# Fitting a nanobody to a charged, largely helical surface

How can a binder grip a surface where acids, bases, amides and greasy side chains lie close together? Nonpolar groups gain from being covered, while polar groups give up water and need new partners in return. That is the problem posed by this site on a polyketide cyclase / dehydrase and lipid transport protein from Andreprevotia, whose sequence here may represent a single domain.

Target: MYRYQIETQVSATPAQLFAAKLNIADWPRWDQGLEATGIDVPVQEGAAFWLRPQGGPTVRMLIETLIAPHCFSDVAVLMGARLRTRSEFIANAQGTLVRETLECWGPLAWLWNRLLVRKLAAGAADEIRTFAGYVVAQS

Starting nanobody (VHH): QVQLQESGGGLVQPGGSLRLSCAASGDVSSILAIGWYRQSPGKQRELVATIKRSGSTYHVYSVKGRFTISRENAKNAWYLQMNSLKPEDTGVYYCHAYLLFFDRSWGQGTQVTVSS

A model of the two together, with the target as the first chain:
């Protein structure tokens, strides 16, 4: 298992961040690594959705945990591995501390860590700040 | 491997304009998107604008209508036209590339100072 945790302070509220996460089809508007995303069922725990990264194939995704407004967790179904992304929104005086936890496991987790997961972790702080800025602008 | 070199920064008065350039070399066919980021003194680095290989652009709210990202395919070059500059636009501006296989590349940065 490979695990990374990144914390970043942002000015958006937990409710704003959580609500934006629920808009699955809108993720490419703030996630510049994504070409397209979509969901054909209501957003709820256990729902399947999909995303297509730039330059890559479509990935099947599962919503794992929804605790409004504090937690959104999803699991990517990768060949020979699973990648959990858990986003926690912790209110404070400056807005929100965003805690993002990446966990990758399975027989090919070592390969996915080399190709993807450590790179996602390395860029996570910049991506979280971009997300929060988008959210504030949308009000 | 992709190398990015920014240019066009400088000192300008409020209300003025600058055009930043980002030249790419190396495996430029691997570039999926180019972004401009900036870091103001005492603050964290933030996204300013992006342009995807498809031509789709995104500009953060604080610069929308004032800054325009563009590209010139024949030169492997990307530009950030910055108009109506404000003191809060002061910072180091970085060119950033999203690459095939989830790789990223950063330029060295160019200083932009907006001051009377």
């Amino acid at each position: 298992m490979y695990r990374y945790q990144i914390e970043t302070q942002v000015s958006a509220t937990p409710a704003q961040l959580f609500a934006a996460k629920l808009n699955i089809a809108d993720w490419p508007r703030w996630d510049q690594g994504l070409e397209a995303t979509g969901i054909d069922v209501p957003v709820q725990e256990g729902a399947a959705f999909w995303l297509r990264p730039q330059g890559g194939p479509t990935v099947r995704m599962l919503i794992e945990t929804l605790i409004a407004p504090h937690c959104f967790s999803d699991v990517a179904v990768l060949m020979g591995a699973r990648l959990r992304t858990r986003s926690e929104f912790i209110a404070n005086a400056q807005g929100t501390l965003v805690r993002e936890t990446l966990e990758c496991w399975g027989p090919l987790a070592w390969l996915w860590n080399r190709l993807l997961v450590r790179k996602l972790a390395a860029g996570a702080a910049d991506e979280i700040r971009t997300f929060a800025g988008y959210v504030v602008a949308q009000s | 491997q992709v190398q990015l070199q920014e240019s066009g920064g400088g000192l300008v008065q409020p209300g003025g304009s600058l055009r930043l350039s980002c030249a790419a070399s190396g495996d430029v066919s691997s570039i999926l998107a180019i972004g401009w980021y900036r870091q103001s003194p005492g603050k964290q680095r933030e996204l300013v604008a992006t342009i995807k290989r498809s031509g789709s652009t995104y500009h953060v709210y604080s610069v929308k209508g004032r800054f325009t990202i563009s590209r010139e395919n024949a030169k492997n070059a990307w530009y950030l036209q910055m108009n109506s500059l404000k003191p809060e636009d002061t910072g180091v501006y970085y060119c950033h590339a999203y690459l095939l296989f989830f790789d990223r590349s950063w330029g060295q940065g160019t200083q932009v100072t907006v001051s009377s």

Numbering runs sequentially along each chain rather than following an antibody scheme. All structures are computed, and each change in binding reflects how a prediction model rates the interface, with nothing measured. Every round makes replacements in the binder and compares the variant with the baseline, the best design up to that point.

## 1. Asp103Tyr

What happens when Asp103Tyr trades an acid for a ring in CDR3, the binder's third variable loop?

Result: The replacement is predicted to be tolerated, with no real gain, so the baseline stays. Asp103 forms a salt bridge with target Lys119. Tyrosine gives that up but still rests against the lysine, and binder Gln44 gains a hydrogen bond to target Arg129. This particular charge pair seems dispensable.

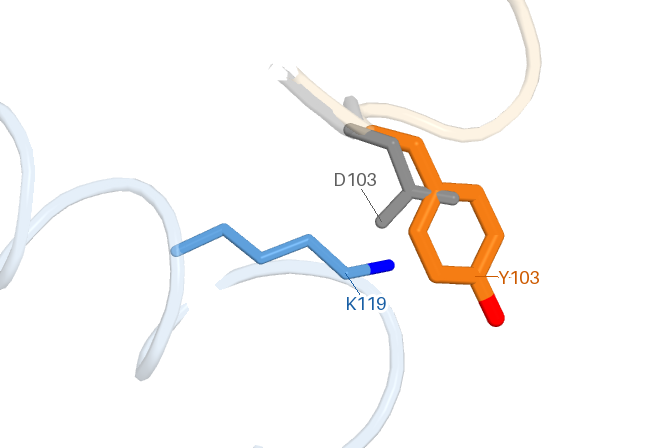
Asp103Tyr beside target Lys119, with the old side chain gray, the new one orange and the target blue. Here and below, any dashes link polar atoms that lie close in one sampled model; the text follows the consensus of the predictions, so the two can differ.

## 2. Tyr98Val and Phe102Ile

Can branched aliphatic side chains stand in for CDR3 rings, through Tyr98Val and Phe102Ile?

Result: The modelled interaction gets much weaker. In the baseline, Tyr98 lies against target Gln32 and Gly33 and hydrogen-bonds to Glu127, while Phe102 covers target Pro53, Leu116 and Lys119. The variant cannot be placed reliably on the target. Shorter side chains may fail to span these distances, but either replacement could be responsible.

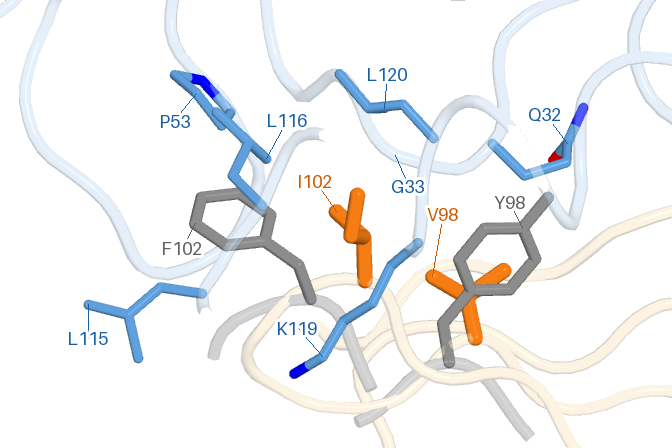
Tyr98Val and Phe102Ile with target Gln32, Gly33, Pro53, Leu116, Lys119 and Leu120.

## 3. Leu32Ser and Lys52Phe

What follows from Leu32Ser in CDR1 together with Lys52Phe in CDR2?

Result: Predicted binding is essentially unchanged, and the pair is not kept. Binder Ser32 retains leucine's contact with target Gln54 but not with Gly55. Phe52 loses lysine's hydrogen bond to the target Leu34 backbone and only grazes Gln32 and Gln54. Binder Phe102 meanwhile picks up target Gly33 and Leu120, which may offset the losses.

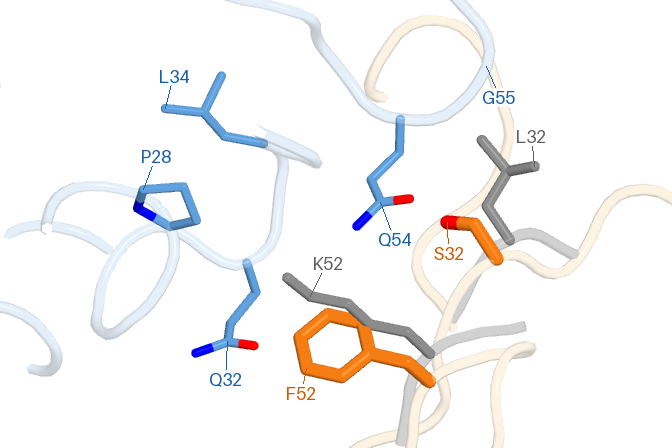
Leu32Ser and Lys52Phe with target Pro28, Gln32, Leu34, Gln54 and Gly55.

## 4. Tyr98Pro

How does CDR3 respond to Tyr98Pro alone?

Result: This is predicted to be severely damaging. No dependable binding arrangement emerges to compare with tyrosine's contacts at target Gln32, Gly33 and Glu127. Proline is short, cannot donate a hydrogen bond and restricts the backbone, any of which could explain the loss.

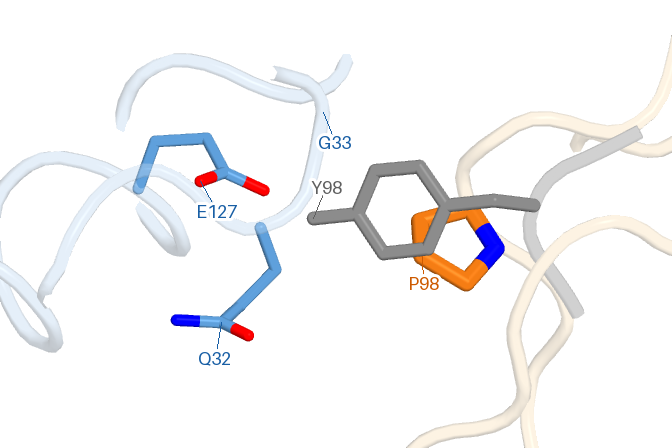
Tyr98Pro, laid onto the earlier design's pose, with target Gln32, Gly33 and Glu127.

## 5. Phe102Leu

Does Phe102Leu, which keeps this CDR3 position nonpolar, make a difference?

Result: The modelled interaction gets weaker. Leucine still meets target Leu116 and Lys119 and adds Leu120, but loses Pro53. The broader phenylalanine ring probably bridges the target's loop and helix more effectively.

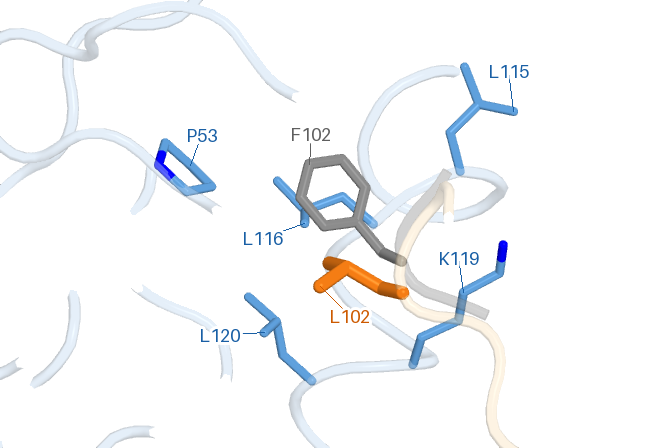
Phe102Leu among target Pro53, Leu115, Leu116, Lys119 and Leu120.

## 6. Ala33Glu

What does Ala33Glu do by extending a polar side chain from CDR1?

Result: It is predicted to be tolerated without improving on the baseline. Alanine only brushes target Gln54, whereas glutamate hydrogen-bonds to it. However, binder Tyr58 loses target Tyr134, and binder Tyr98 exchanges target Gln32 for Gln54. The gains and losses appear to cancel.

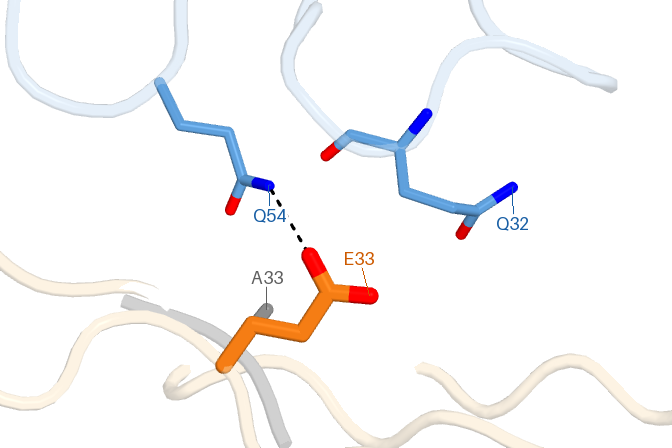
Ala33Glu with target Gln32 and Gln54.

## 7. Tyr98Arg

What if Tyr98Arg puts a long, positive side chain in CDR3?

Result: The modelled interaction gets much stronger, and this variant becomes the baseline. Arginine preserves the contacts with target Gln32 and Gly33 and turns the hydrogen bond to Glu127 into a salt bridge. Binder Tyr58 loses target Tyr134, yet the design still gains. Arginine probably succeeds by combining tyrosine's reach with a charge that complements the acid.

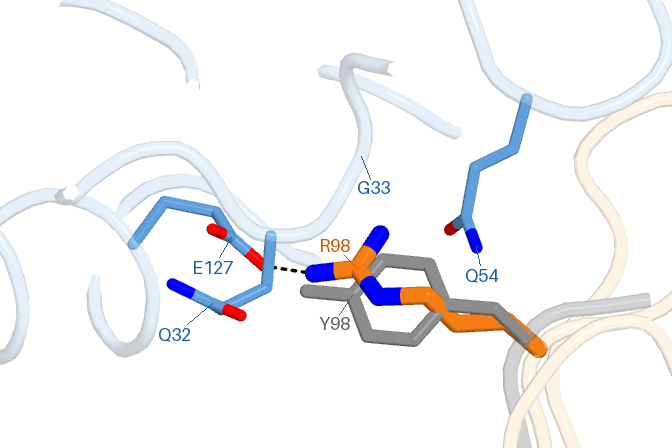
Tyr98Arg with target Gln32, Gly33, Gln54 and Glu127.

## 8. Leu32Lys and Tyr58Phe

How does the new baseline take Leu32Lys in CDR1 with Tyr58Phe in CDR2?

Result: Together they are predicted to be strongly damaging. Lysine barely reaches target Gln54 and Gly55, where leucine sits snugly. Phe58 lacks tyrosine's hydroxyl but keeps its contact with target Gln32. These modest contact changes do not explain so large a drop.

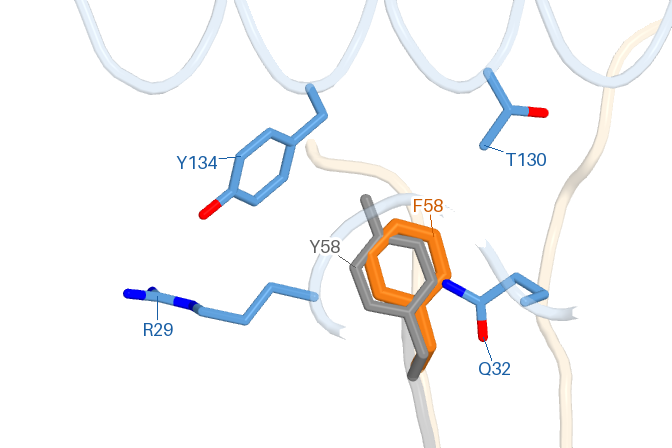
Tyr58Phe with target Arg29, Gln32, Thr130 and Tyr134.

## 9. Arg98Asn

Can a neutral amide serve in CDR3, through Arg98Asn?

Result: The modelled interaction gets far weaker. Asparagine loses the salt bridge to target Glu127 and the contact with Gly33, leaving only a faint touch on Gln32. Polarity alone seems insufficient. Since uncharged tyrosine also supports this interface, length probably matters alongside charge.

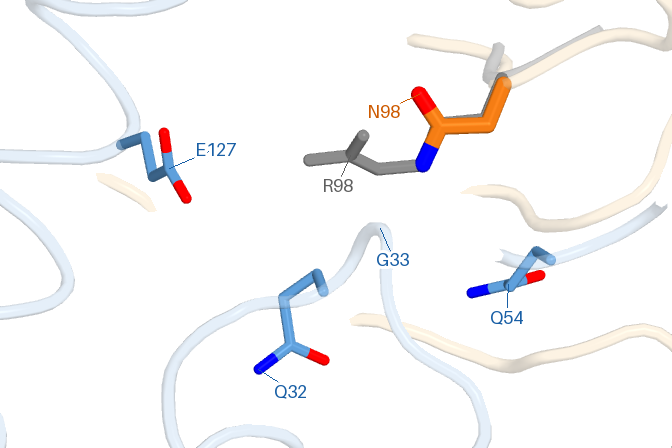
Arg98Asn with target Gln32, Gly33, Gln54 and Glu127.

## 10. Lys52Ile and Phe102Ile

What comes of placing isoleucine in both CDR2 and CDR3, with Lys52Ile and Phe102Ile?

Result: The combination is predicted to be highly damaging. In the baseline, Lys52 hydrogen-bonds to the target Leu34 backbone and touches Gln54, while Phe102 meets target Pro53 and Leu116. The variant's position on the target is uncertain. Phe102Ile also features in round 2, which makes it a suspect, but it is never tested alone.

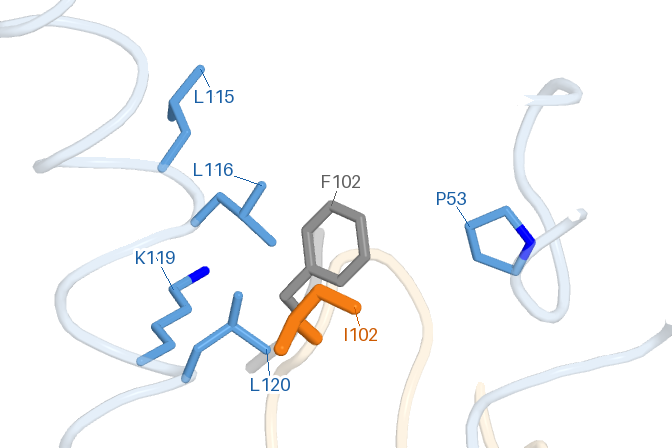
Phe102Ile with target Pro53, Leu115, Leu116, Lys119 and Leu120.

## 11. Leu32Asn and Tyr58Asn

Do small amides suit CDR1 and CDR2, as Leu32Asn and Tyr58Asn?

Result: The modelled interaction gets weaker. Binder Asn32 holds on to target Gln54 but not Gly55, and Asn58 hardly meets target Gln32, against which tyrosine rests. Reduced surface coverage is a plausible cause, though the effects cannot be separated.

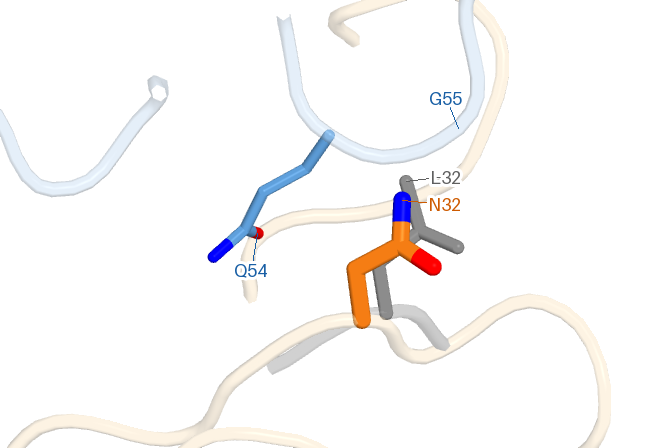
Leu32Asn with target Gln54 and Gly55.

## 12. Phe101Pro and Phe102Leu

What happens when Phe101Pro and Phe102Leu remove neighbouring rings from CDR3?

Result: A large weakening of the modelled interaction follows. Phe101 makes a backbone hydrogen bond to target Lys119, while proline has no lasting target contact. Leu102 takes over such a bond and keeps target Leu116 but loses Pro53, and binder Leu100 gains target Gly55. Phe102Leu is already unfavorable alone in round 5, and proline may add to the cost by constraining the loop.

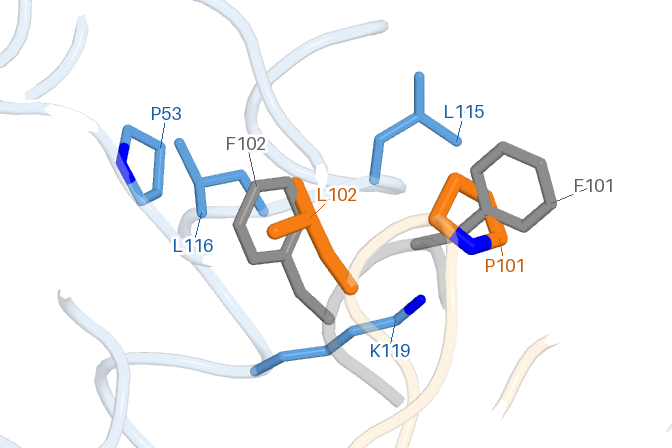
Phe101Pro and Phe102Leu with target Pro53, Leu115, Leu116 and Lys119.

## 13. Arg104Thr

How does Arg104Thr, a short neutral replacement further along CDR3, fare?

Result: It is predicted to be damaging. Arginine forms a salt bridge with target Glu127, whereas threonine makes no consistent contact. Neighbouring binder Asp103 also loses its close fit against target Lys119. The arginine may help hold this stretch of loop on the target helix.

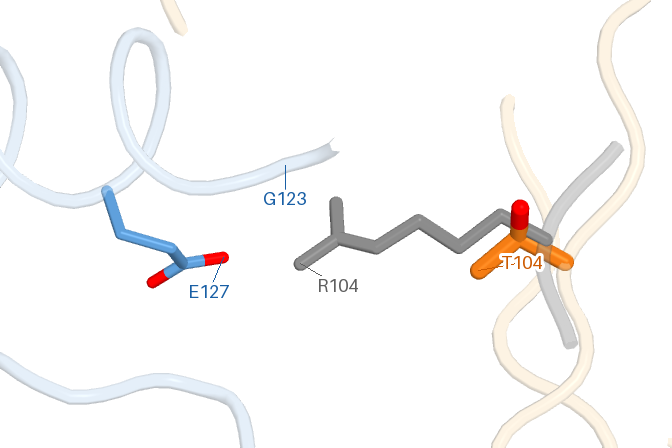
Arg104Thr with target Gly123 and Glu127.

## 14. Tyr58Ile and Arg104Ser

What is the effect of Tyr58Ile in CDR2 combined with Arg104Ser in CDR3?

Result: The modelled interaction gets much weaker. Ile58 meets target Arg29 instead of Gln32. Serine loses the bridge to target Glu127, and binder Asp103 again slips from target Lys119. New hydrogen bonds from binder Lys52 and Arg98, to the backbones of target Pro28 and Gln32 respectively, do not compensate. Losing Arg104 probably contributes, though the share due to Ile58 is unknown.

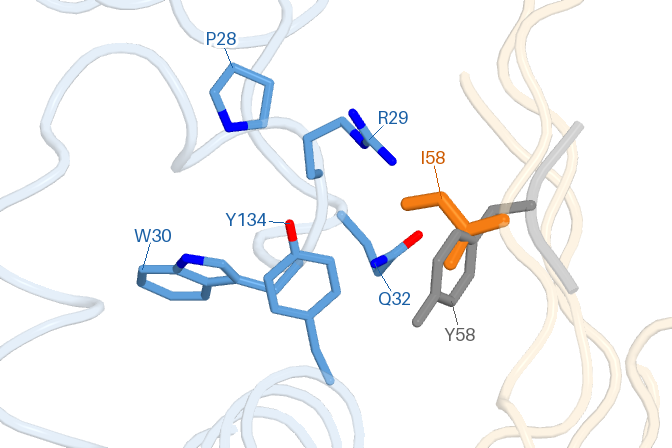
Tyr58Ile with target Pro28, Arg29, Trp30, Gln32 and Tyr134.

## 15. Arg104Glu

What does reversing a CDR3 charge with Arg104Glu do?

Result: The reversal is predicted to be very damaging, more so than threonine. The variant has no convincing placement on the target. An acid where arginine pairs with target Glu127 would likely replace attraction with repulsion.

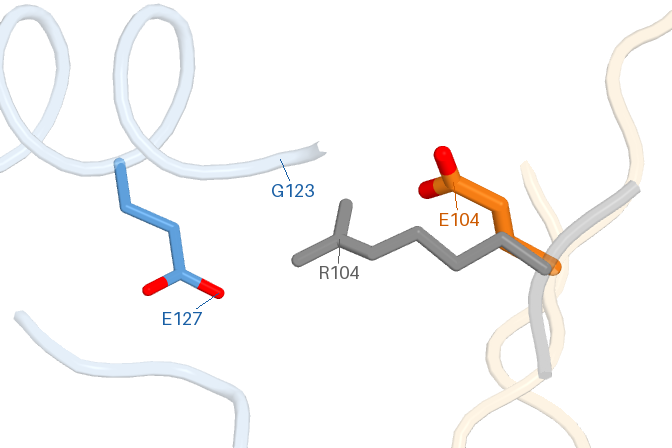
Arg104Glu with target Gly123 and Glu127.

## 16. Phe101Gly and Asp103Gly

What if Phe101Gly and Asp103Gly remove the side chains on either side of Phe102 in CDR3?

Result: The pair is predicted to be advantageous and enters the baseline. Gly101 loses the backbone hydrogen bond to target Lys119 and only skims that residue, while Gly103 gives up aspartate's salt bridge and packing there.

The whole binder shifts. Its Leu32 gains a backbone hydrogen bond to target Gln54, its Ala33 meets target Gln32, and its Tyr37 moves from target Asp126 to Thr130. Binder Gln44 leaves target Arg129, and binder Arg45 loses its bridge to target Asp126. Glycine's flexibility may let the nanobody settle into a better fit, but neither replacement can be credited alone.

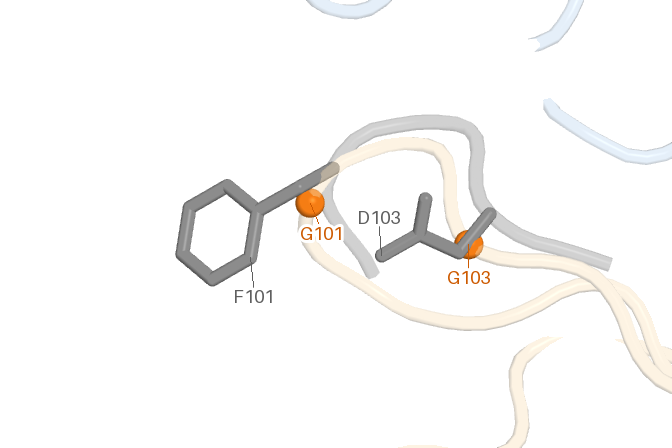
Phe101Gly and Asp103Gly, with the old binder laid onto the new pose and no target residue close enough to be drawn.

## 17. His96Phe

Does His96Phe, exchanging a polar ring for a nonpolar one at the base of CDR3, change matters?

Result: The modelled interaction stays about level, and His96 is retained. Phenylalanine loses histidine's hydrogen bond to target Asp126, and binder Lys52 loses contact with target Gln32. In possible compensation, binder Arg104 gains a hydrogen bond to target Thr130 and binder Trp106 settles against target Asp126.

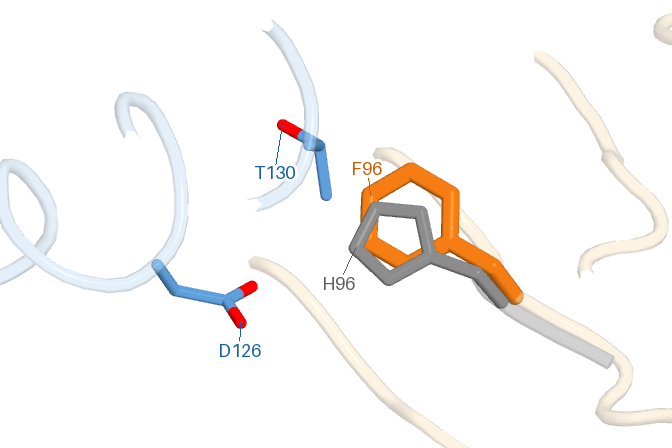
His96Phe with target Asp126 and Thr130.

## What this target wants from a binder

The best design carries Tyr98Arg, Phe101Gly and Asp103Gly. Its interface is confidently modelled, and its predicted binding is far stronger than that of the start.

Final design: QVQLQESGGGLVQPGGSLRLSCAASGDVSSILAIGWYRQSPGKQRELVATIKRSGSTYHVYSVKGRFTISRENAKNAWYLQMNSLKPEDTGVYYCHARLLGFGRSWGQGTQVTVSS

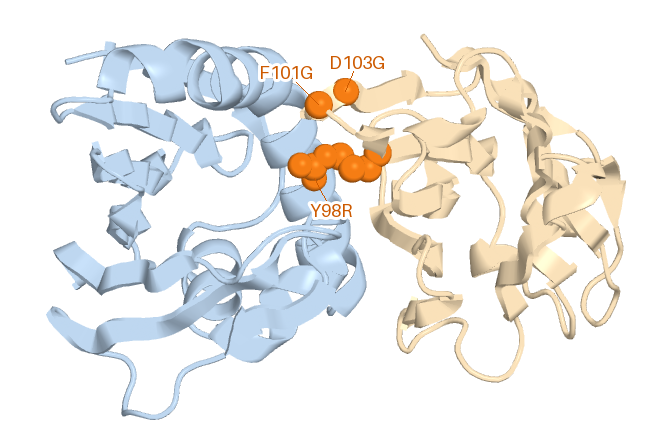
The final complex, with the target pale blue, the binder pale orange and the side chains that differ from the start as orange spheres.

Above all, the predictions favor long, positive side chains at binder positions 98 and 104, facing the target's acids. In the final pose, Arg98 lies along target Gln32 and Gly33 and pairs with Asp31 rather than Glu127, while Arg104 bridges to target Asp126 and Glu127. At binder position 102 they favor phenylalanine, which covers target Leu116, Lys119 and Leu120. Flanking glycines are favored as a pair, and a salt bridge to target Lys119 appears optional.

Around this core, binder Leu32 meets target Gln54, and binder Tyr58 lies against target Arg29 and Tyr134 while hydrogen-bonding to Gln138. Both are sensible to keep, although they are replaced only in combinations. Binder Lys52 bonds to the backbone of target Pro28 and Leu34, and binder Ser54 and Ser56 bond to target Glu35. Framework residues, including Tyr37, Leu47 and Trp106, line the target helix from Asp126 to Tyr134.

The predictions argue against short side chains or proline at binder position 98, a short or especially an acidic residue at 104, and an aliphatic substitute for the ring at 102.